User: The target is a thioredoxin, a small redox protein, from an unclassified Coraliomargarita, and the starting design is a 69-residue minibinder.

Target, possibly a single domain: MKNIHHIQSASELDTIIQHSTQPVVVDYWAPWCGPCKALNPILESAADELGDEAIIAKVNIDEHPQLARKNDVGSIPTLFYFNKGRIRHRSTGITDRSGIVTRVRSYATASEPQAV

Starting binder: MDELQKAIMELMKKHGLSYEFLFKFHMLYMDNKEKIKTKEDLKKVVEKAQKEDGSKDEEMLEALKKVLQ

The predicted pose of the binder on its target:
């Protein structure tokens, strides 16, 4: 089962980022963006491989331009990688499935907060 | 997206402008949405942005100016 959410509000996105127990990948995109459309099947494939290991949240910047602005999105597509409410990485442009999967899995296991 | 914004983005596509220019135009338009009621209002927004900006948006703004003629 894919875990892809099409974001309807900033509060929905914040809830997903702050309260999910697995990594969250946030995709900022637009329907008029060719590279974004090329990224979509790659993201779907990564989501299929990851299953419940990650949540994919898609933010359409036509519908949510203020959310993109608030997060300093300067180009699209842009992917943000979160784990336990913390940003771990952001990247712009197209990437492949293995890159997404490897990053998600790396951030899911790295820096376990045993030391404080 | 309102009708004016949609029409301009279609013209930018017809002129072969890249998605990067479309993204930059989208953000410019949304930042100034309350000031823009007509094509003439948009022309003024572009001219103001050209005077204020330093840098990479100049190419998009110049291309947009040509589309607006």
């Amino acid at each position: 089962m894919k875990n892809i959410h099409h974001i309807q509000s900033a509060s929905e996105l914040d809830t997903i980022i702050q309260h999910s127990t697995q990594p969250v990948v946030v995709d900022y995109w637009a329907p008029w963006c060719g590279p974004c459309k090329a990224l979509n099947p790659i993201l779907e494939s990564a989501a299929d491989e990851l299953g419940d290991e990650a949540i994919i949240a898609k933010v359409n910047i036509d519908e949510h331009p203020q959310l993109a602005r608030k997060n300093d999105v300067g180009s699209i597509p842009t992917l943000f990688y979160f784990n336990k409410g913390r940003i771990r990485h952001r990247s712009t442009g197209i990437t492949d499935r293995s890159g997404i999967v490897t990053r998600v899995r790396s951030y899911a296991t790295a820096s376990e907060p045993q030391a404080v | 997206m309102d009708e004016l914004q949609k029409a301009i983005m279609e013209l930018m596509k017809k002129h072969g402008l890249s998605y990067e220019f479309l993204f930059k135009f989208h953000m410019l338009y949304m930042d100034n949405k309350e000031k823009i009621k007509t094509k003439e209002d948009l022309k003024k927004v572009v001219e103001k942005a050209q005077k204020e900006d330093g840098s990479k948006d100049e190419e998009m703004l110049e291309a947009l100016k040509k589309v607006l003629q």

Where do they meet?

Advisor: The site is mostly loops: the target's Trp32 and Cys33, Ile61 and Asp62, and Gly74 to Ile76, flanked by helical Pro35, Pro65 and Arg69. The binder faces it mainly with helix 2, while helix 1 also reaches Trp32. All structures and outcomes here come from computation rather than experiment.

User: What does the first step, M1F+F23M, do to the binder?

Advisor: It underperforms in silico, with no dependable pose. Phe23 in helix 2 originally lies against the target's Trp32, Ile61 and Gly74 to Ile76, while Met1, in a loop, only grazes Trp32 and Asp62. Flexible methionine may fill that patch less well than a ring, but either mutation could be responsible.

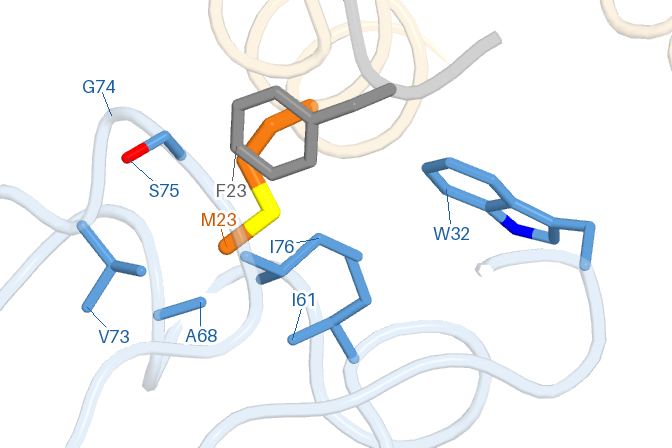
F23M near target Trp32, Ile61 and Ile76, with the old side chain gray, the new one orange and target residues blue. The close-ups each come from a single predicted structure, whose polar contacts are dashed; only those that persist from model to model count as bonds in the text.

User: And H26R+D31K, both in helix 2?

Advisor: This pair comes out behind in the prediction and cannot be placed reliably. His26 contacts target Trp32, Ile61 and Asp62 and hydrogen-bonds to the Ile61 backbone. Asp31 forms a salt bridge with target Arg69, which lysine would probably repel.

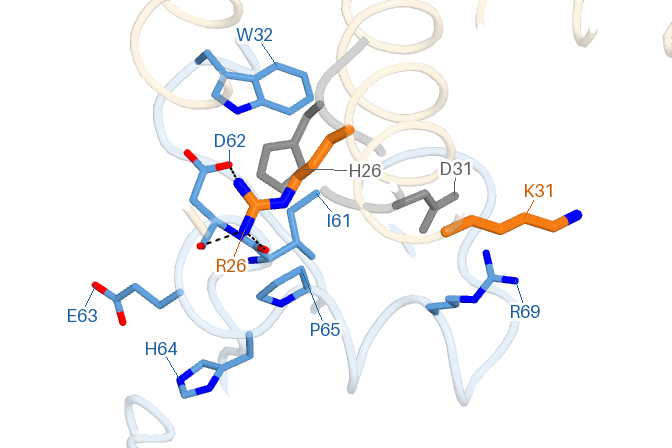
H26R+D31K with target Trp32, Ile61, Asp62 and Arg69.

User: How about L22I+H26Y?

Advisor: It is expected to be a weaker binder, and its pose is uncertain. Both original residues touch target Trp32. Isoleucine branches closer to the backbone than leucine and tyrosine is larger than histidine, so either might spoil the fit.

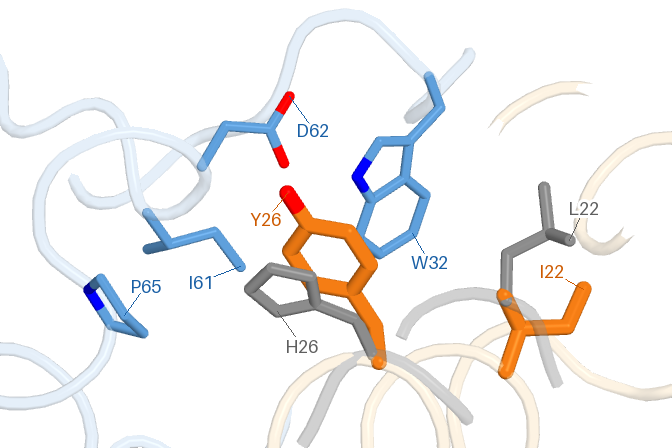
L22I+H26Y beside target Trp32, Ile61 and Asp62.

User: What comes of M9A+D31N?

Advisor: The variant underperforms in silico, without a trustworthy placement. Alanine lacks the reach that lets Met9 in helix 1 meet target Trp32, and neutral asparagine cannot form a salt bridge with Arg69. Both losses plausibly matter.

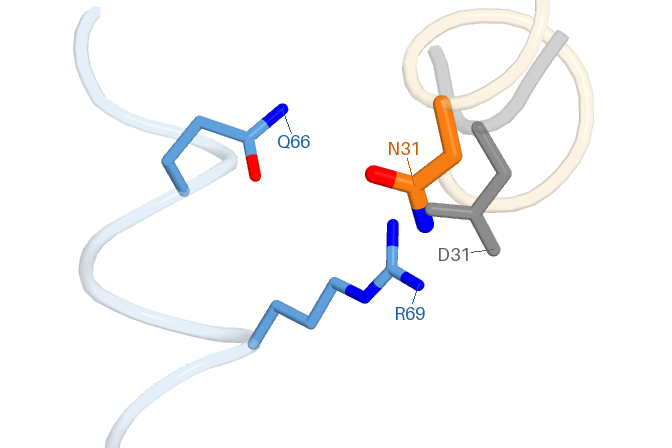
D31N near target Gln66 and Arg69, with the variant laid onto the earlier design's pose.

User: What about M1F+L22F?

Advisor: The prediction puts it behind, with no clear binding mode. Met1 and Leu22 both lie near target Trp32. Aromatic rings can pair well with tryptophan, but there may be too little room here.

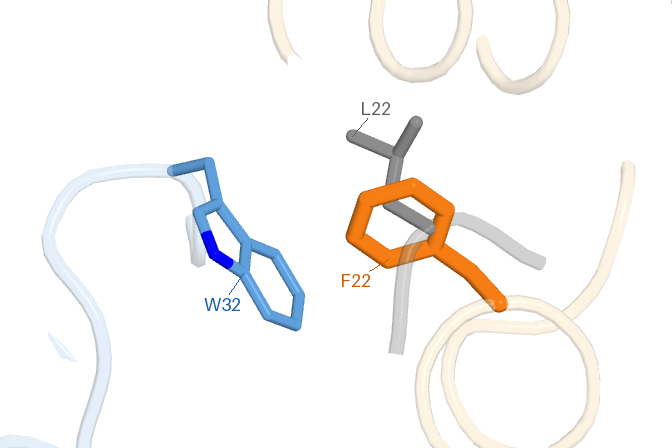
L22F next to target Trp32.

User: And M9E+L22K?

Advisor: Weaker binding is expected, and the pose is unresolved. Two hydrophobic neighbors of target Trp32 become charged, and burying charges against its ring is probably costly.

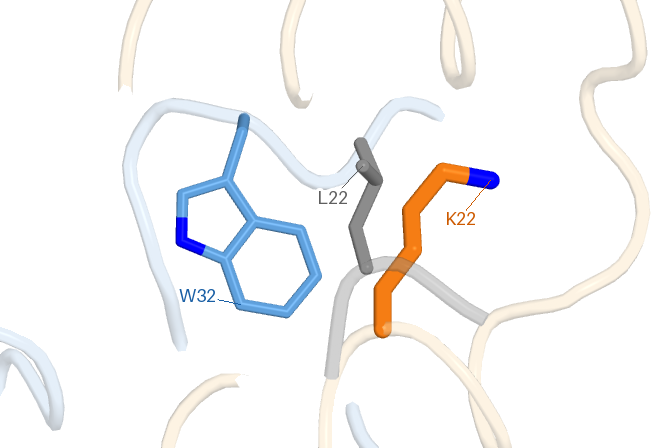
L22K alongside target Trp32.

User: What does L11K+F21D do?

Advisor: It comes out about level in the prediction. Neither position 11 in helix 1 nor 21 in helix 2 touches the target consistently, before or after, which may explain the tolerance. The starting design remains the incumbent.

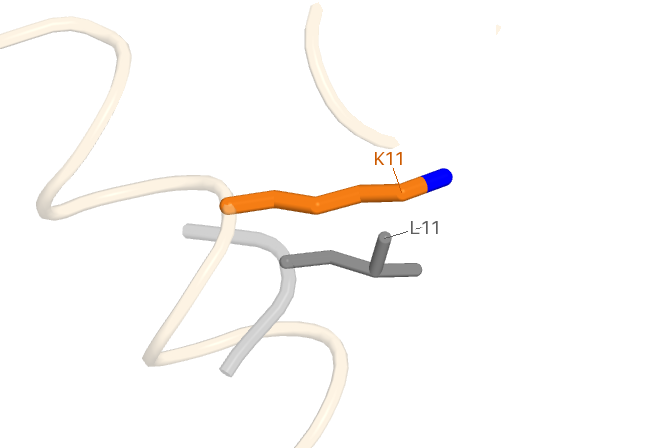
L11K, with no target residue close enough to be drawn.

User: How does H26F+D31E fare?

Advisor: It underperforms in silico and finds no settled position. Phenylalanine cannot reproduce His26's hydrogen bond to target Ile61 and takes more space. Glutamate keeps the charge facing Arg69 but is longer. Their effects cannot be separated.

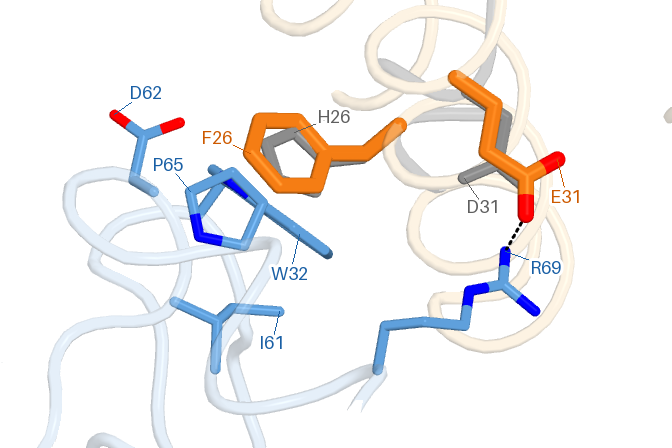
H26F+D31E with target Trp32, Ile61 and Arg69.

User: And K13F+M27Q?

Advisor: This one falls behind in the prediction, its placement unreliable. Lys13 in helix 1 only brushes target Trp32, while Met27 in helix 2 rests against Arg69. Polar glutamine may suit that arginine's hydrocarbon stem less well, though the added ring could also be at fault.

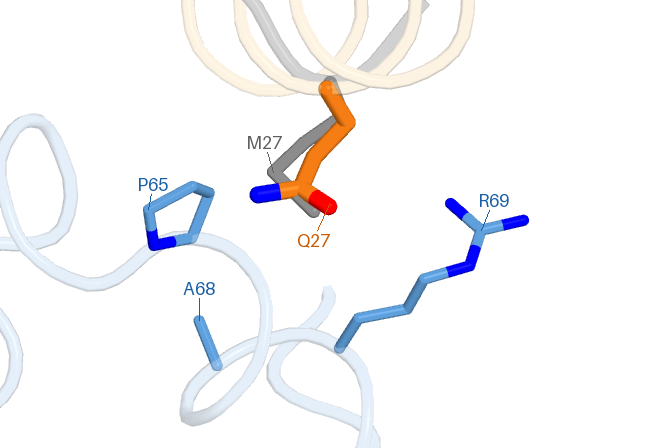
M27Q near target Pro65, Ala68 and Arg69.

User: What happens with M30H?

Advisor: It outperforms the start in silico and becomes the incumbent. Met30 in helix 2 touches target Pro65; histidine keeps that contact and adds Gln66. The binder's Met27 also gains Pro65 and Ala68. A compact polar ring seems to seat this region better against the target helix.

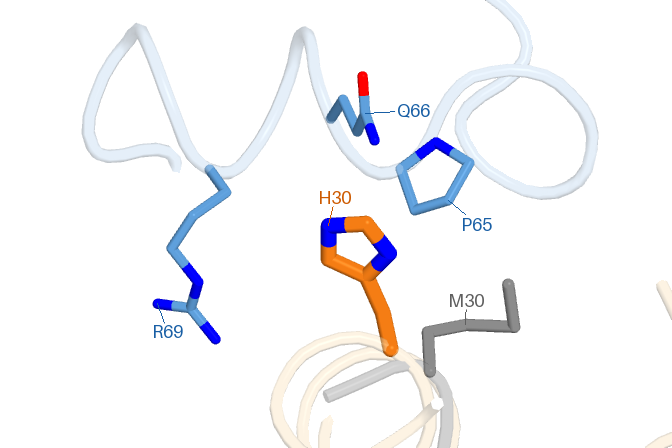
M30H beside target Pro65 and Gln66.

User: With that carried forward, what about H26W?

Advisor: It is expected to be a much weaker binder, with no credible pose. This single mutation puts the largest side chain where His26 fits against target Trp32, Ile61 and Asp62. Crowding is a likely explanation, consistent with the arginine, tyrosine and phenylalanine variants.

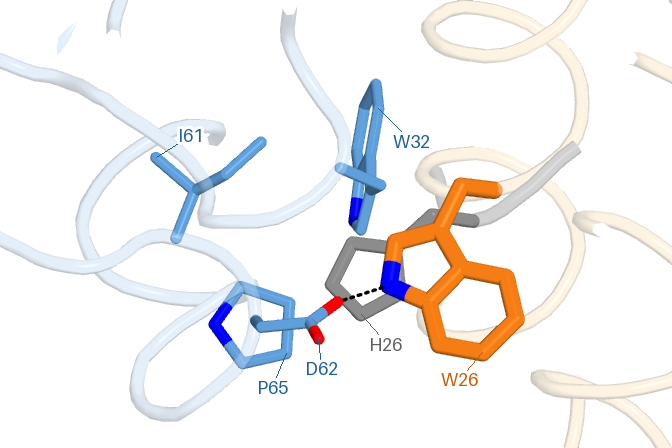
H26W with target Trp32, Ile61 and Asp62.

User: And M1F alone?

Advisor: It comes out far behind in the prediction and cannot be positioned with confidence. The incumbent's Met1 just skims target Asp62, so the contacts do not explain so large a drop. M1F may therefore have contributed to both earlier results that included it.

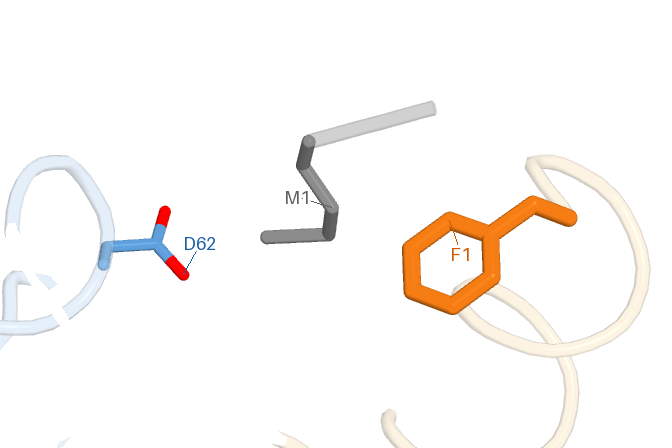
M1F near target Asp62, with the variant laid onto the earlier design's pose.

User: What does H26V+M27L give?

Advisor: It outperforms the incumbent by a wide margin in silico and replaces it. Val26 keeps target Trp32 and Ile61 but gives up Asp62 and the backbone hydrogen bond. Leu27 keeps Arg69 while losing Pro65 and Ala68, and the binder's Met1 now rests against Asp62. The shorter contact list does not explain the gain. Compact hydrophobic side chains may simply fit better, though neither mutation can take sole credit.

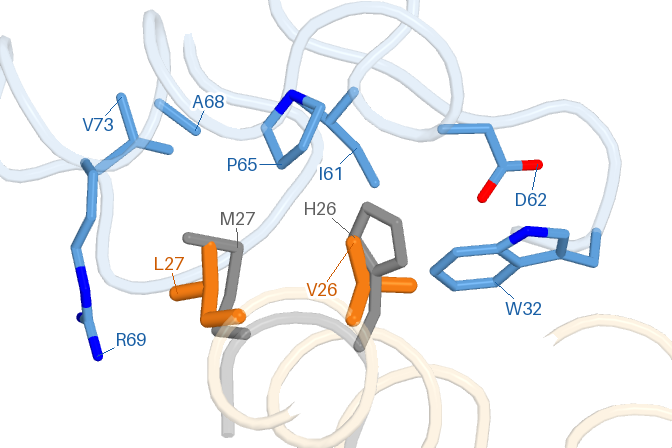
H26V+M27L with target Trp32, Ile61 and Arg69.

User: From there, how does Y19F+L22I do?

Advisor: Much weaker binding is predicted, and the pose becomes uncertain. Tyr19 in helix 2 spans target Trp32, Cys33, Pro35 and Ile76, and phenylalanine removes only its hydroxyl. That group may matter, but L22I, beside Trp32, also appears in an earlier losing pair.

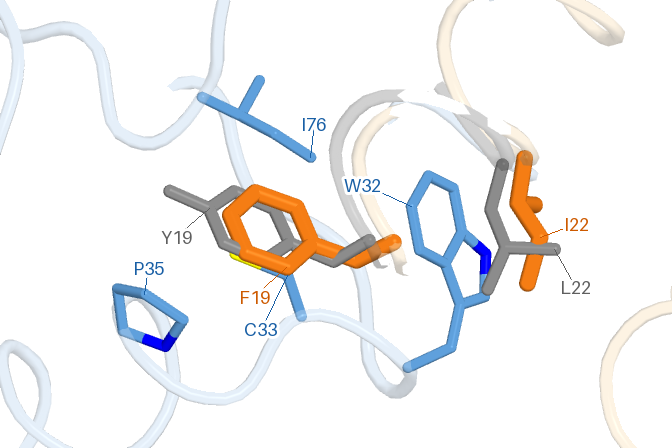
Y19F+L22I with target Trp32, Cys33, Pro35 and Ile76.

User: What about Q5R+L28F?

Advisor: The pair comes out ahead in the prediction, and both mutations join the incumbent. Gln5 in helix 1 has no lasting target contact, whereas Arg5 forms a salt bridge with Asp62 and hydrogen-bonds to its backbone. Binder Met1 loses Asp62, and Val26 gains Pro65. Position 28 in helix 2 makes no regular contact either way, so arginine is the likelier contributor, although it is not tested alone.

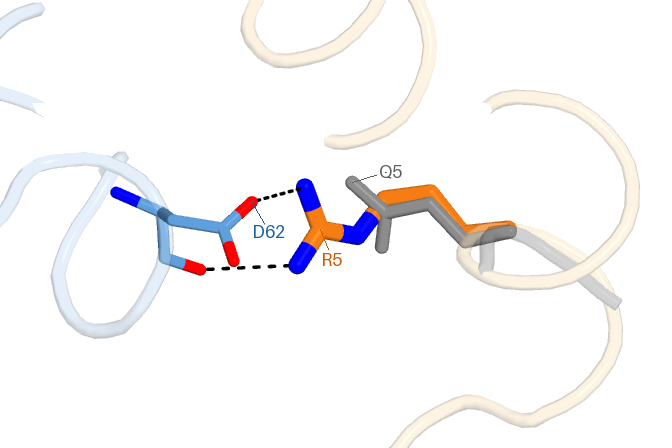
Q5R next to target Asp62.

User: And Y19R+L22M?

Advisor: It underperforms heavily in silico. Arg19 keeps target Cys33 and Pro35 and hydrogen-bonds to the Ile76 backbone, but loses tyrosine's packing with Trp32 and Ile76. Met22 still meets Trp32, binder Lys13 no longer does, and Val26 trades Pro65 for Ile61. The new bond apparently cannot compensate for poorer coverage of the tryptophan.

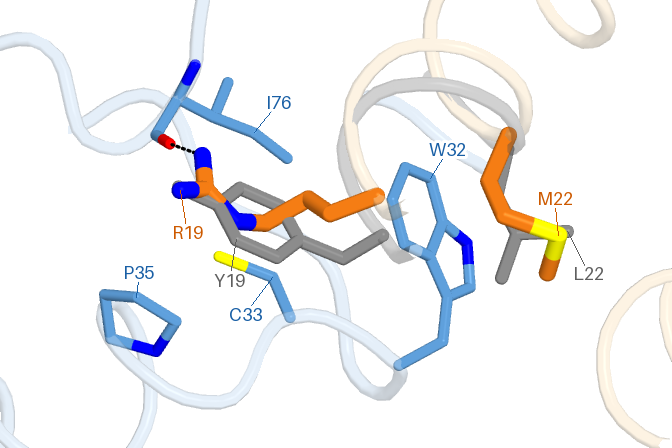
Y19R+L22M with target Trp32, Cys33, Pro35 and Ile76.

User: How does R5T+V26L turn out?

Advisor: The prediction leaves it far behind. Short, neutral Thr5 loses both the salt bridge and the hydrogen bond to target Asp62. Leu26 keeps Pro65 but touches Ile61 instead of Trp32. Lost charge pairing and extra bulk could both contribute.

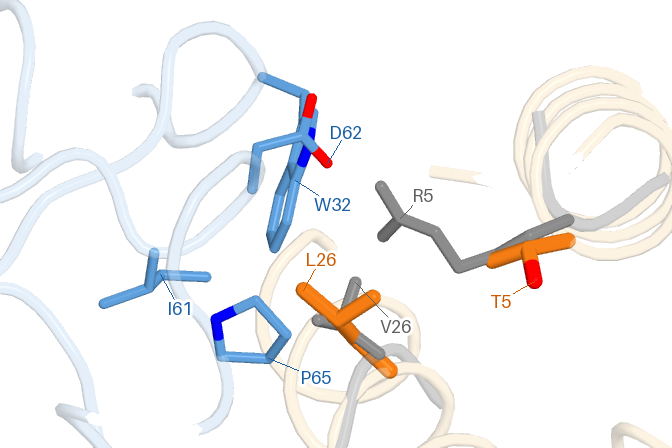
R5T+V26L with target Trp32, Ile61, Asp62 and Pro65.

User: What is the effect of F23L+L27Y?

Advisor: It is expected to be a far weaker binder. Leu23 retains target Trp32, Ile61 and Ser75 but loses Val73, Gly74 and Ile76. Tyr27 keeps Arg69, adds Ala68 and hydrogen-bonds to the Val73 backbone. Those additions seemingly cannot replace the broad ring of Phe23, though tyrosine may carry its own cost.

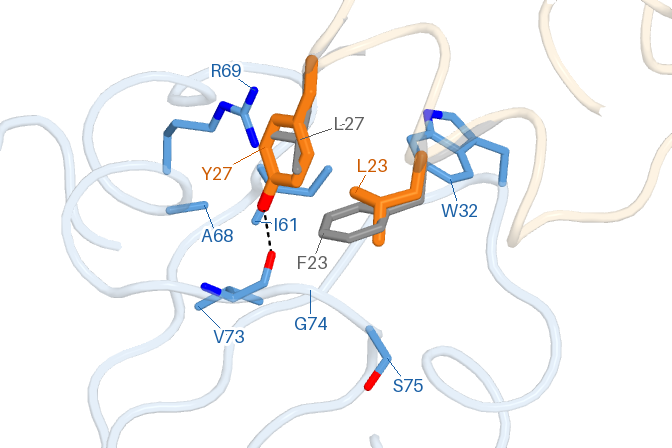
F23L+L27Y with target Trp32, Ile61, Arg69 and Val73.

User: And L22D+F23Y?

Advisor: This variant underperforms sharply in silico. Tyr23 keeps all of phenylalanine's partners and adds a hydrogen bond to the target's Val73 backbone. Asp22 still touches Trp32, but puts a charge against its ring. Binder Lys13 and Tyr19 lose Trp32, and Arg5 loses its hydrogen bond to Asp62. The aspartate is a plausible cause, but the extra hydroxyl could also shift the fit.

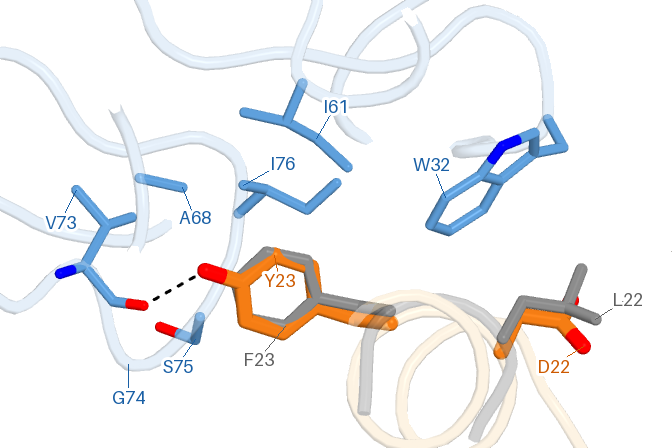
L22D+F23Y with target Trp32, Ile61, Val73 and Ile76.

User: Which design is best overall?

Advisor: The one carrying Q5R+H26V+M27L+L28F+M30H. It comes out far ahead of the start in the prediction, with a confidently modelled interface.

Final binder: MDELRKAIMELMKKHGLSYEFLFKFVLFYHDNKEKIKTKEDLKKVVEKAQKEDGSKDEEMLEALKKVLQ

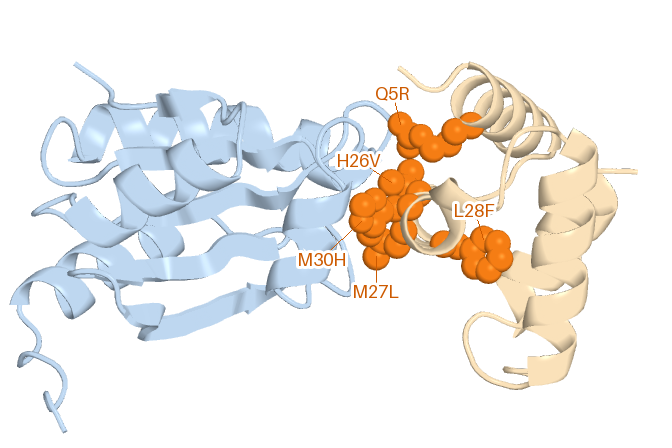
The whole final complex, with the target pale blue, the binder pale orange and side chains that differ from the start as orange spheres.

User: So what does this target want from a binder?

Advisor: The predictions favor a close, largely hydrophobic fit around target Trp32, supplied by the binder's Met9, Lys13, Tyr19, Leu22, Phe23 and Val26. Aromatic rings suit positions 19 and 23, where tyrosine extends to target Cys33 and Pro35, and phenylalanine covers Ile61 and Val73 to Ile76. Position 26 appears to need something small, with leucine beside it at 27 against target Arg69.

At the edges, the favored design has Arg5 and Lys6 pairing with target Asp62, Asp31 pairing with Arg69, and His30 against Pro65 and Gln66.

The predictions argue against bulk at 26 and phenylalanine at 1. More tentatively, since those mutations come in pairs, they disfavor charges at 9 or 22, replacing Tyr19, Leu22 or Phe23, and removing the charge at 5 or 31. They also suggest that an added hydrogen bond is not worth poorer packing around the target's tryptophan and neighboring loops.